The target is a STAS-like domain-containing protein from Pasteurella.

Target sequence: METVKILEILGDSPMARSQAKTIAKILPHQGNIQVDFKDVQIVGQGFADQLFRVFKNEHPNVNLIPINMSEDVEFMVRHVGGI

Starting antibody Fv, numbered sequentially along each chain: VH: QVQLVQSGAEVKKPGSSVKVSCKASGGSFNYFIIGWVRQAPGQGLEWVGSVIAKADLTNYARKFQGRVTITADKSSNIAYMELTSLRFEDTAVYYCARVGKVVLKPDSDEYYSAMYVWGQGTTVTVSS VL: QSALTQPPSASGSPGQSVTISCTGTYNDSVYINYISWYQQHAGKVPKLMIFEVSKRASGVPDRFSGSKSGNTASLTVSGLQAEDEADYYCSSRDKKEATYVFGGGTKLTVL

The predicted pose of the binder on its target:
């Protein structure tokens, strides 16, 4: 199972949809992919929506599995219906 | 087995620009963070910036913002660092390094958040 | 001034242990959990020794170890040998800018 580490690419507070689109350029477009939020403090609603709803709808053969979420990150990912 | 080979030494005048290249062998640059680190004579290591070719994403240390441009040619596996408006204090050895892969496989031996492969360095001398 | 502070020098006799510290200078500016350590012999390129505080890079002897306590990471070199004489740098991620910082370096002398 491949893993993408958000902190290394975007830092601790990705907020914008454009940052989620940057991650989408890197992601495999099929299979189970872990999205590692270790040490990410917070994410924006736009970021979470673009990555966990919009990207998933565009690529139905991908399954993004968020891991190591803070309470604030998990709240936002659940808020946009990502898990 | 993985190697980074850099371009040769440069002598430049103040106010000019330099562009250093870094070619990778043994794998694609596209999914790696390629970083640039410099070391002035008798001084410590200093981070300049990085690029992720697949994402077209660059990050620059604040000190170099506005004077540095880091690029990558995905097809040739060559990264470039260009530093403009050169000053005497820009005299240094400039290293490229692979910081890590942004997509990791479970059995990968790639190190995360560390500079584990270094180029040989490129000496840039700013002299009048 | 760097966000990571190291002593400028350290020394020990052959067979002894030496510990080099690396302390976050600006509160909450760097991730101590991502500290890496680099060895640089005079005139050579840096070599990764330790990453993620305590993990040894491939081929690094187990007499090199890393640890952390609070806002300080430490590199310990046990069973000190003459070839351990080098400059040692710590490095970590900046929390805000997705960039790296280096400590000022420590010159280790074997007496």
């Amino acid at each position: 199972m491949e893993t993408v580490k958000i902190l290394e690419i975007l830092g601790d507070s990705p907020m914008a949809r454009s940052q989620a689109k940057t991650i989408a350029k890197i992601l495999p477009h099929q299979g189970n992919i872990q999205v590692d939020f270790k040490d990410v403090q917070i994410v924006g609603q736009g970021f979470a929506d673009q990555l966990f709803r919009v990207f998933k709808n565009e690529h139905p053969n991908v399954n993004l599995i968020p891991i190591n979420m803070s309470e604030d990150v998990e709240f936002m990912v659940r808020h946009v219906g990502g898990i | 087995q993985v190697q980074l080979v850099q371009s040769g030494a440069e002598v430049k005048k103040p106010g000019s620009s330099v562009k250093v290249s870094c070619k990778a062998s043994g794998g694609s640059f596209n999914y790696f963070i390629i970083g640039w680190v410099r070391q002035a004579p008798g001084q410590g290591l200093e981070w300049v910036g990085s690029v992720i070719a697949k994402a077209d994403l660059t990050n620059y240390a604040r000190k170099f913002q506005g004077r540095v441009t880091i690029t990558a040619d995905k097809s040739s596996n060559i990264a470039y660092m260009e530093l403009t408006s050169l000053r005497f204090e820009d005299t240094a050895v400039y290293y490229c390094a692979r910081v890590g892969k942004v997509v990791l496989k479970p059995d990968s031996d790639e190190y995360y958040s560390a500079m584990y492969v270094w180029g040989q360095g490129t000496t840039v001398t700013v002299s009048s | 001034q760097s966000a990571l502070t190291q002593p400028p020098s350290a020394s020990g006799s052959p067979g002894q242990s030496v510990t080099i510290s690396c302390t976050g200078t600006y509160n909450d500016s760097v991730y101590i959990n991502y500290i890496s350590w680099y060895q640089q012999h005079a005139g050579k390129v840096p070599k990764l020794m330790i990453f993620e505080v305590s993990k040894r890079a491939s081929g690094v002897p187990d007499r090199f170890s890393g640890s952390k306590s609070g806002n300080t990471a430490s590199l310990t070199v046990s069973g000190l040998q003459a070839e351990d004489e080098a400059d040692y740098y710590c490095s970590s991620r900046d929390k805000k800018e997705a960039t790296y910082v280096f400590g000022g370096g420590t010159k280790l002398t074997v007496l």

All structures and effects on binding here are computed estimates, and none has been tested by experiment.

Q: What are heavy F32H and light A98P likely to do to binding?

A: Likely enhance it, so this variant becomes the working design. Heavy position 32 makes no lasting contact either way. Light A98 grazes target I9, L10 and G11, the proline grazes only I9, and heavy A55 stops packing against target I26. These contacts do not explain the gain.

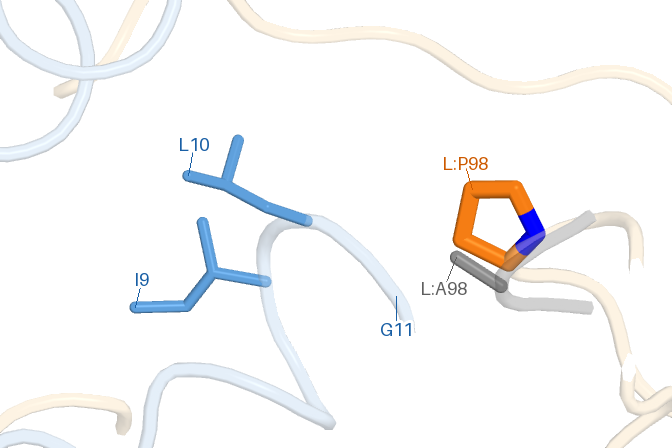
Light A98P beside target I9, L10 and G11, with the old side chain gray, the new orange and the target blue. Throughout, dashed lines are the polar contacts of just the one model drawn; some don't hold up in repeat predictions, and the text doesn't count them.

Q: Is the variant with heavy I33Y and K54Y affinity-enhancing, affinity-reducing or neutral?

A: Strongly affinity-reducing, by prediction, and it is dropped. Heavy I33 lies against target E8, and heavy K54 against target K25 and I26. With the tyrosines, the complex cannot be modeled reliably; one or both rings may be too bulky.

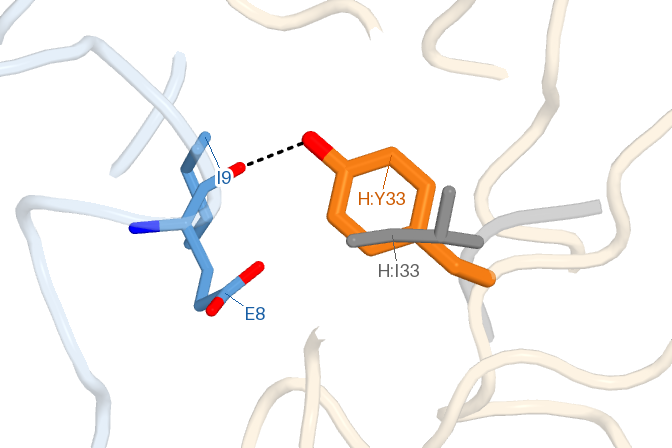
Heavy I33Y near target E8 and I9.

Q: Are heavy V103I and light R93V favorable or unfavorable for binding?

A: Predicted to be very unfavorable, so neither stays. Heavy V103 rests on target E2 and V4, while light R93 hydrogen-bonds to the target L7 backbone and pairs with target E8. The variant has no trustworthy placement, perhaps because valine can supply neither of arginine's polar interactions.

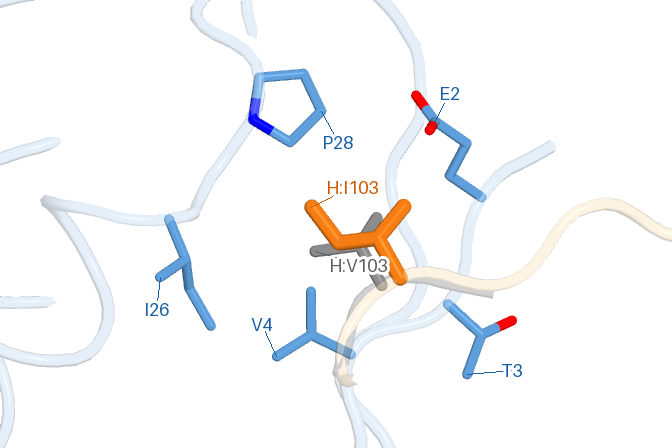
Heavy V103I laid onto the earlier pose, near target E2, V4 and I26.

Q: How would binding shift with heavy V102L and light Y34N?

A: It would likely weaken sharply, and the working design stands. Leucine keeps valine's contacts with target I9 and I26. The short asparagine loses the tyrosine's packing against target L7 and its hydrogen bond to target D39, a plausible cost, though heavy I33, I52 and V103 also lose contacts.

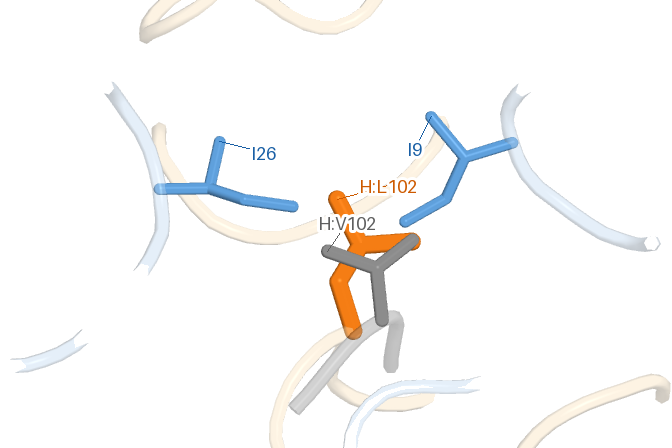
Heavy V102L beside target I9 and I26.

Q: Is the variant with heavy V99I and V102W a stronger binder?

A: No, it is predicted to be much weaker and is discarded. Heavy position 99 only skims target E8 either way. At position 102, tryptophan trades target I9 and I26 for V4, while heavy Y31, K54 and P106 lose contacts. The large ring may displace the loop, outweighing a new backbone bond between light K95 and target D12.

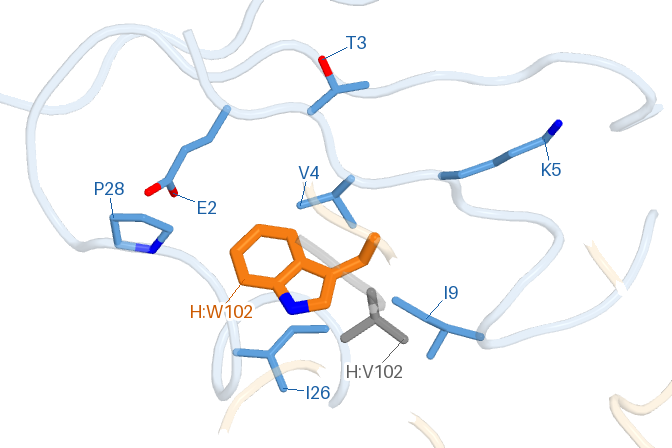
Heavy V102W among target V4, I9 and I26.

Q: Would heavy I52F and V103R strengthen the grip on the target?

A: No, the modeled grip weakens greatly, so both are dropped. Phenylalanine keeps target I9 and adds I26. Arginine adds packing, a salt bridge to target E2 and a hydrogen bond to the target I26 backbone. Yet heavy K54, L57 and V102 lose packing on the target helix, suggesting that the bigger residues crowd out their neighbors.

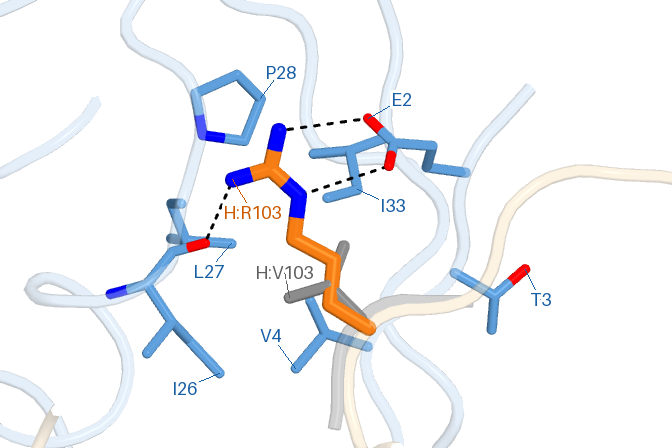
Heavy V103R among target E2, V4, I26, P28 and I33.

Q: What are heavy V102P and S113G likely to do to binding?

A: Likely diminish it severely, so the pair is set aside. Heavy V102 sits against target I9 and I26, and heavy S113 hydrogen-bonds to target E8. Both mutations alter backbone flexibility in CDR-H3, but without a dependable model the cause stays open.

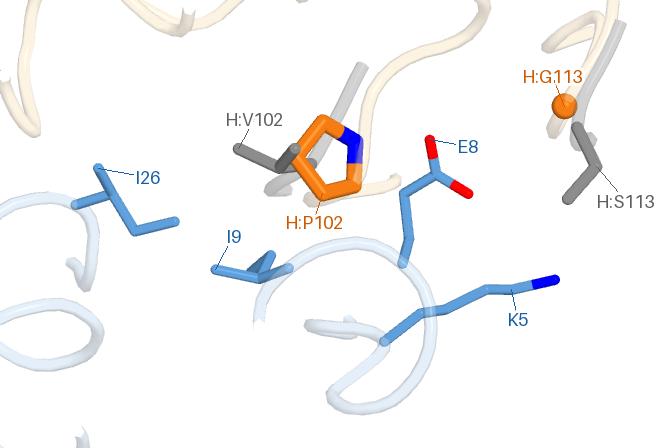
Heavy V102P and S113G with target K5, E8, I9 and I26.

Q: Do heavy K101A and light Y31F enhance affinity, reduce it or leave it alone?

A: They enhance predicted affinity, and both join the working design. Heavy position 101 has no stable contact before or after, and the light-chain ring stays against target L7 and D39. Heavy A55 regains target I26, but heavy D56 and light R93 lose their salt bridges, so the contacts offer no clear explanation.

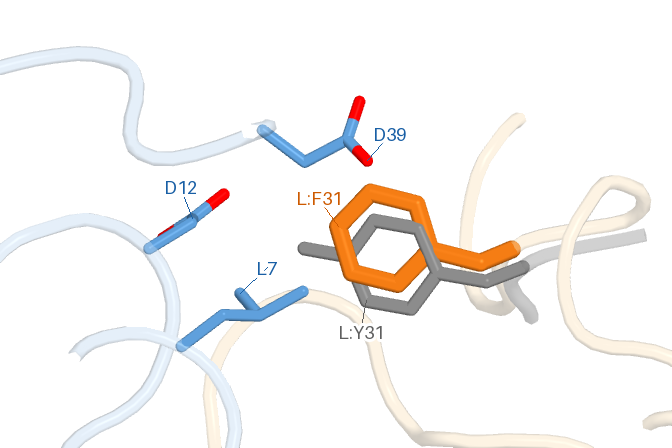
Light Y31F with target L7, D12 and D39.

Q: Are the reversions light F31Y and P98A favorable or unfavorable?

A: Unfavorable in the prediction, so light F31 and P98 remain. The restored hydroxyl bonds to target D12 and light R93 gains contact with target E8, but alanine gives up the packing that proline now makes against target I9 and L10. That nonpolar contact may be worth more than the added bonds.

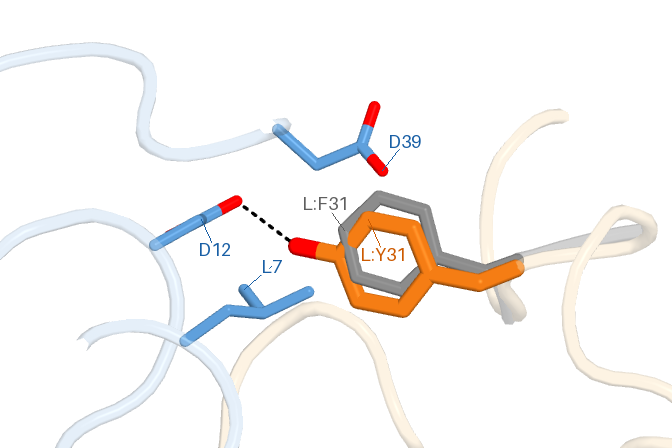
Light F31Y with target L7, D12 and D39.

Q: How would binding shift with light R93F and K96D?

A: It would probably weaken greatly, and neither is kept. No reliable complex emerges. Phenylalanine cannot reproduce arginine's hydrogen bond to the target L7 backbone. Light K96 brushes target L10, G11 and D12, so aspartate there might also be repelled by D12.

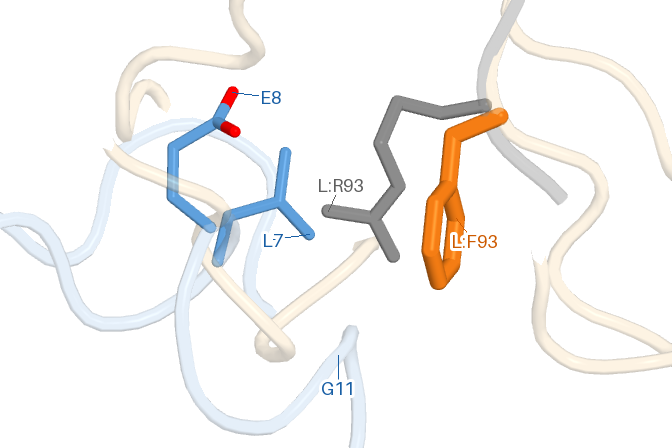
Light R93F laid onto the earlier pose, near target L7, E8 and G11.

Q: Is the variant with heavy A55G and light Y100W a stronger binder?

A: No, it is expected to bind about as well, and the working design is unchanged. Glycine lacks the methyl that meets target I26, and heavy V102 also leaves that residue. Tryptophan loses only the tyrosine's faint touch on target E8. These losses appear tolerable.

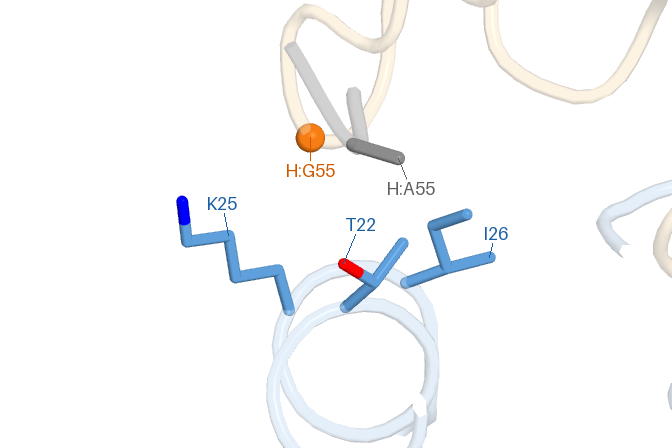
Heavy A55G near target T22, K25 and I26.

Q: Would heavy D56T and L104E strengthen the grip?

A: No, the predicted grip is far weaker, so both are dropped. Threonine loses only a marginal contact with target K25. Glutamate gives up leucine's packing on target K5 and its backbone bond to target T3, and heavy V102 leaves target I26. An acid is plausibly a poor substitute so near target E2.

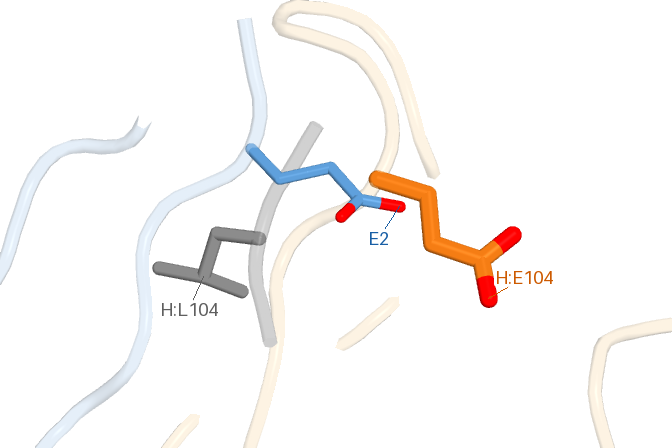
Heavy L104E near target E2, with the old binder laid onto the new pose.

Q: What are heavy I52F and L57V likely to do to binding?

A: Likely diminish it greatly, and neither stays. Phenylalanine again reaches target I26 as well as I9, while heavy Y31, A55 and V102 all lose I26. The shorter valine hardly reaches target T22. Both variants carrying heavy I52F fare badly, which suggests crowding, although neither isolates it.

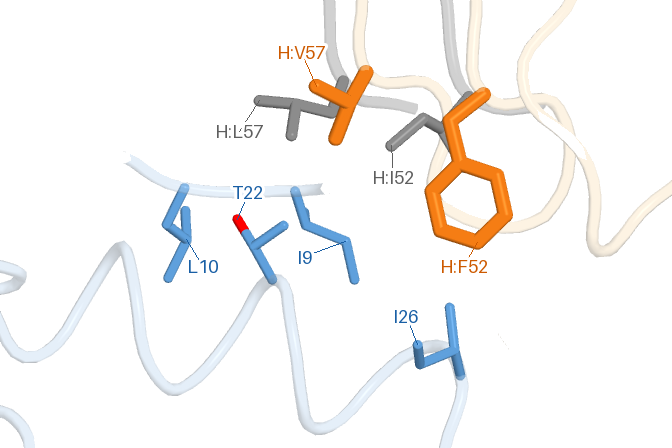
Heavy I52F and L57V with target I9, L10, T22 and I26.

Q: Is the variant with heavy A55P and N59S affinity-enhancing, affinity-reducing or neutral?

A: Computed to be strongly affinity-reducing, so it is discarded. Heavy A55 touches target I26, whereas heavy N59 has no lasting contact. Proline may distort CDR-H2, but the modeled complex is too uncertain to confirm that.

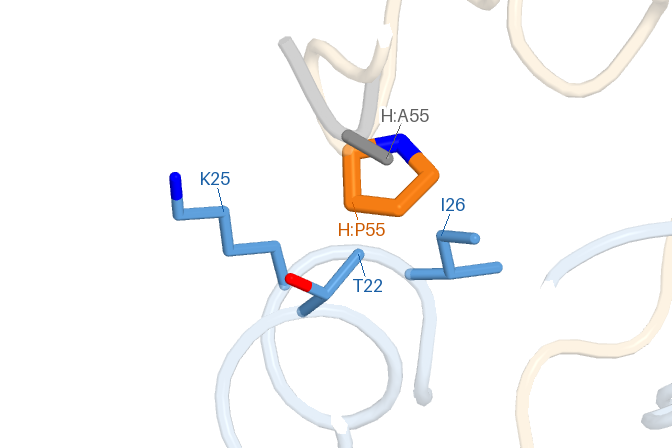
Heavy A55P laid onto the earlier pose, near target T22, K25 and I26.

Q: Are heavy Y111N and S113G favorable or unfavorable?

A: Neither; the prediction looks neutral, and they are not adopted. Heavy position 111 only skims target K5 with either residue. Glycine's backbone takes over serine's hydrogen bond to target E8, which may explain the tolerance, and heavy D56 regains its salt bridge to target K25.

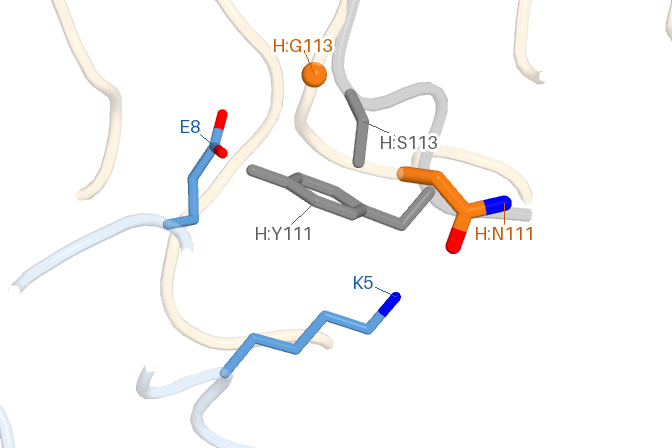
Heavy S113G and Y111N with target K5 and E8.

Q: How would binding shift with heavy V102P and D107E?

A: It would probably strengthen, and both enter the working design. Proline gives up valine's packing on target I9 and I26 and its backbone bond to target K5, but heavy V103 picks up I9. Heavy position 107, previously free, gains a backbone bond to target M1, while heavy L104 trades its bond to target T3 for packing on E2.

CDR-H3 seems to settle into a new arrangement. Since heavy V102P fares badly alongside S113G in an earlier background, its effect probably depends on its company.

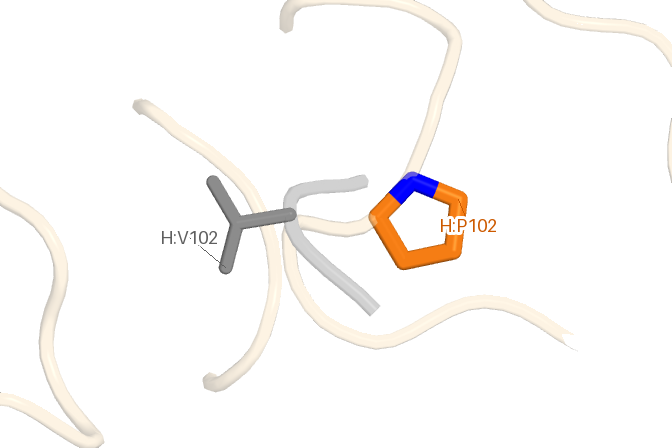
Heavy V102P with the old binder laid onto the new pose and no target residue close enough to draw.

Q: Is the variant with heavy D56I and light K95R a stronger binder?

A: No, it is predicted to be weaker and is not kept. Isoleucine loses aspartate's salt bridge to target K25, and light R93 loses packing on target E8. Light R95 keeps lysine's backbone bond to target D12, and both it and light K96 gain salt bridges there, apparently too little to compensate.

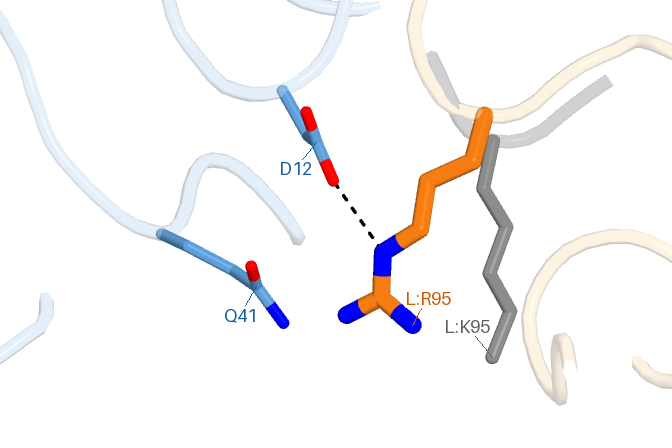
Light K95R with target D12 and Q41.

The best design carries heavy F32H, K101A, V102P and D107E with light Y31F and A98P, and is predicted to bind far better than the start.

Final sequence: VH: QVQLVQSGAEVKKPGSSVKVSCKASGGSFNYHIIGWVRQAPGQGLEWVGSVIAKADLTNYARKFQGRVTITADKSSNIAYMELTSLRFEDTAVYYCARVGAPVLKPESDEYYSAMYVWGQGTTVTVSS VL: QSALTQPPSASGSPGQSVTISCTGTYNDSVFINYISWYQQHAGKVPKLMIFEVSKRASGVPDRFSGSKSGNTASLTVSGLQAEDEADYYCSSRDKKEPTYVFGGGTKLTVL

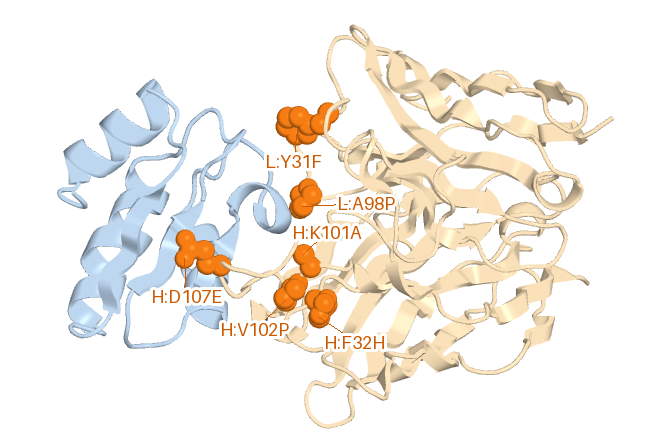
The final complex, with the target pale blue, the binder pale orange and the mutated side chains as orange spheres.

The predictions favor a closely fitted nonpolar cover over target I9, T22 and I26, supplied by heavy Y31, I52, K54, A55, L57, V103 and L104. At its edge they favor an acid at heavy 56 facing target K25, although that salt bridge comes and goes. Heavy K105 and E107 hold target T3 and M1 through backbone bonds, so loop shape may matter more there than side chains.

On the light chain, they favor aromatic rings at 31 and 34 against target L7 and D39, with the tyrosine at 34 bonding to D39. Light R93 serves the target L7 backbone and E8, the light K95 backbone meets target D12, and light P98 rests on target L10.

They disfavor bulkier residues at heavy 33, 52, 54 and 102, proline at heavy 55, an acid at heavy 104, and replacing light Y34 or R93. Because every variant pairs two mutations, each of these preferences is an inference. Added salt bridges and hydrogen bonds do not reliably improve predicted binding when existing packing is lost along the way.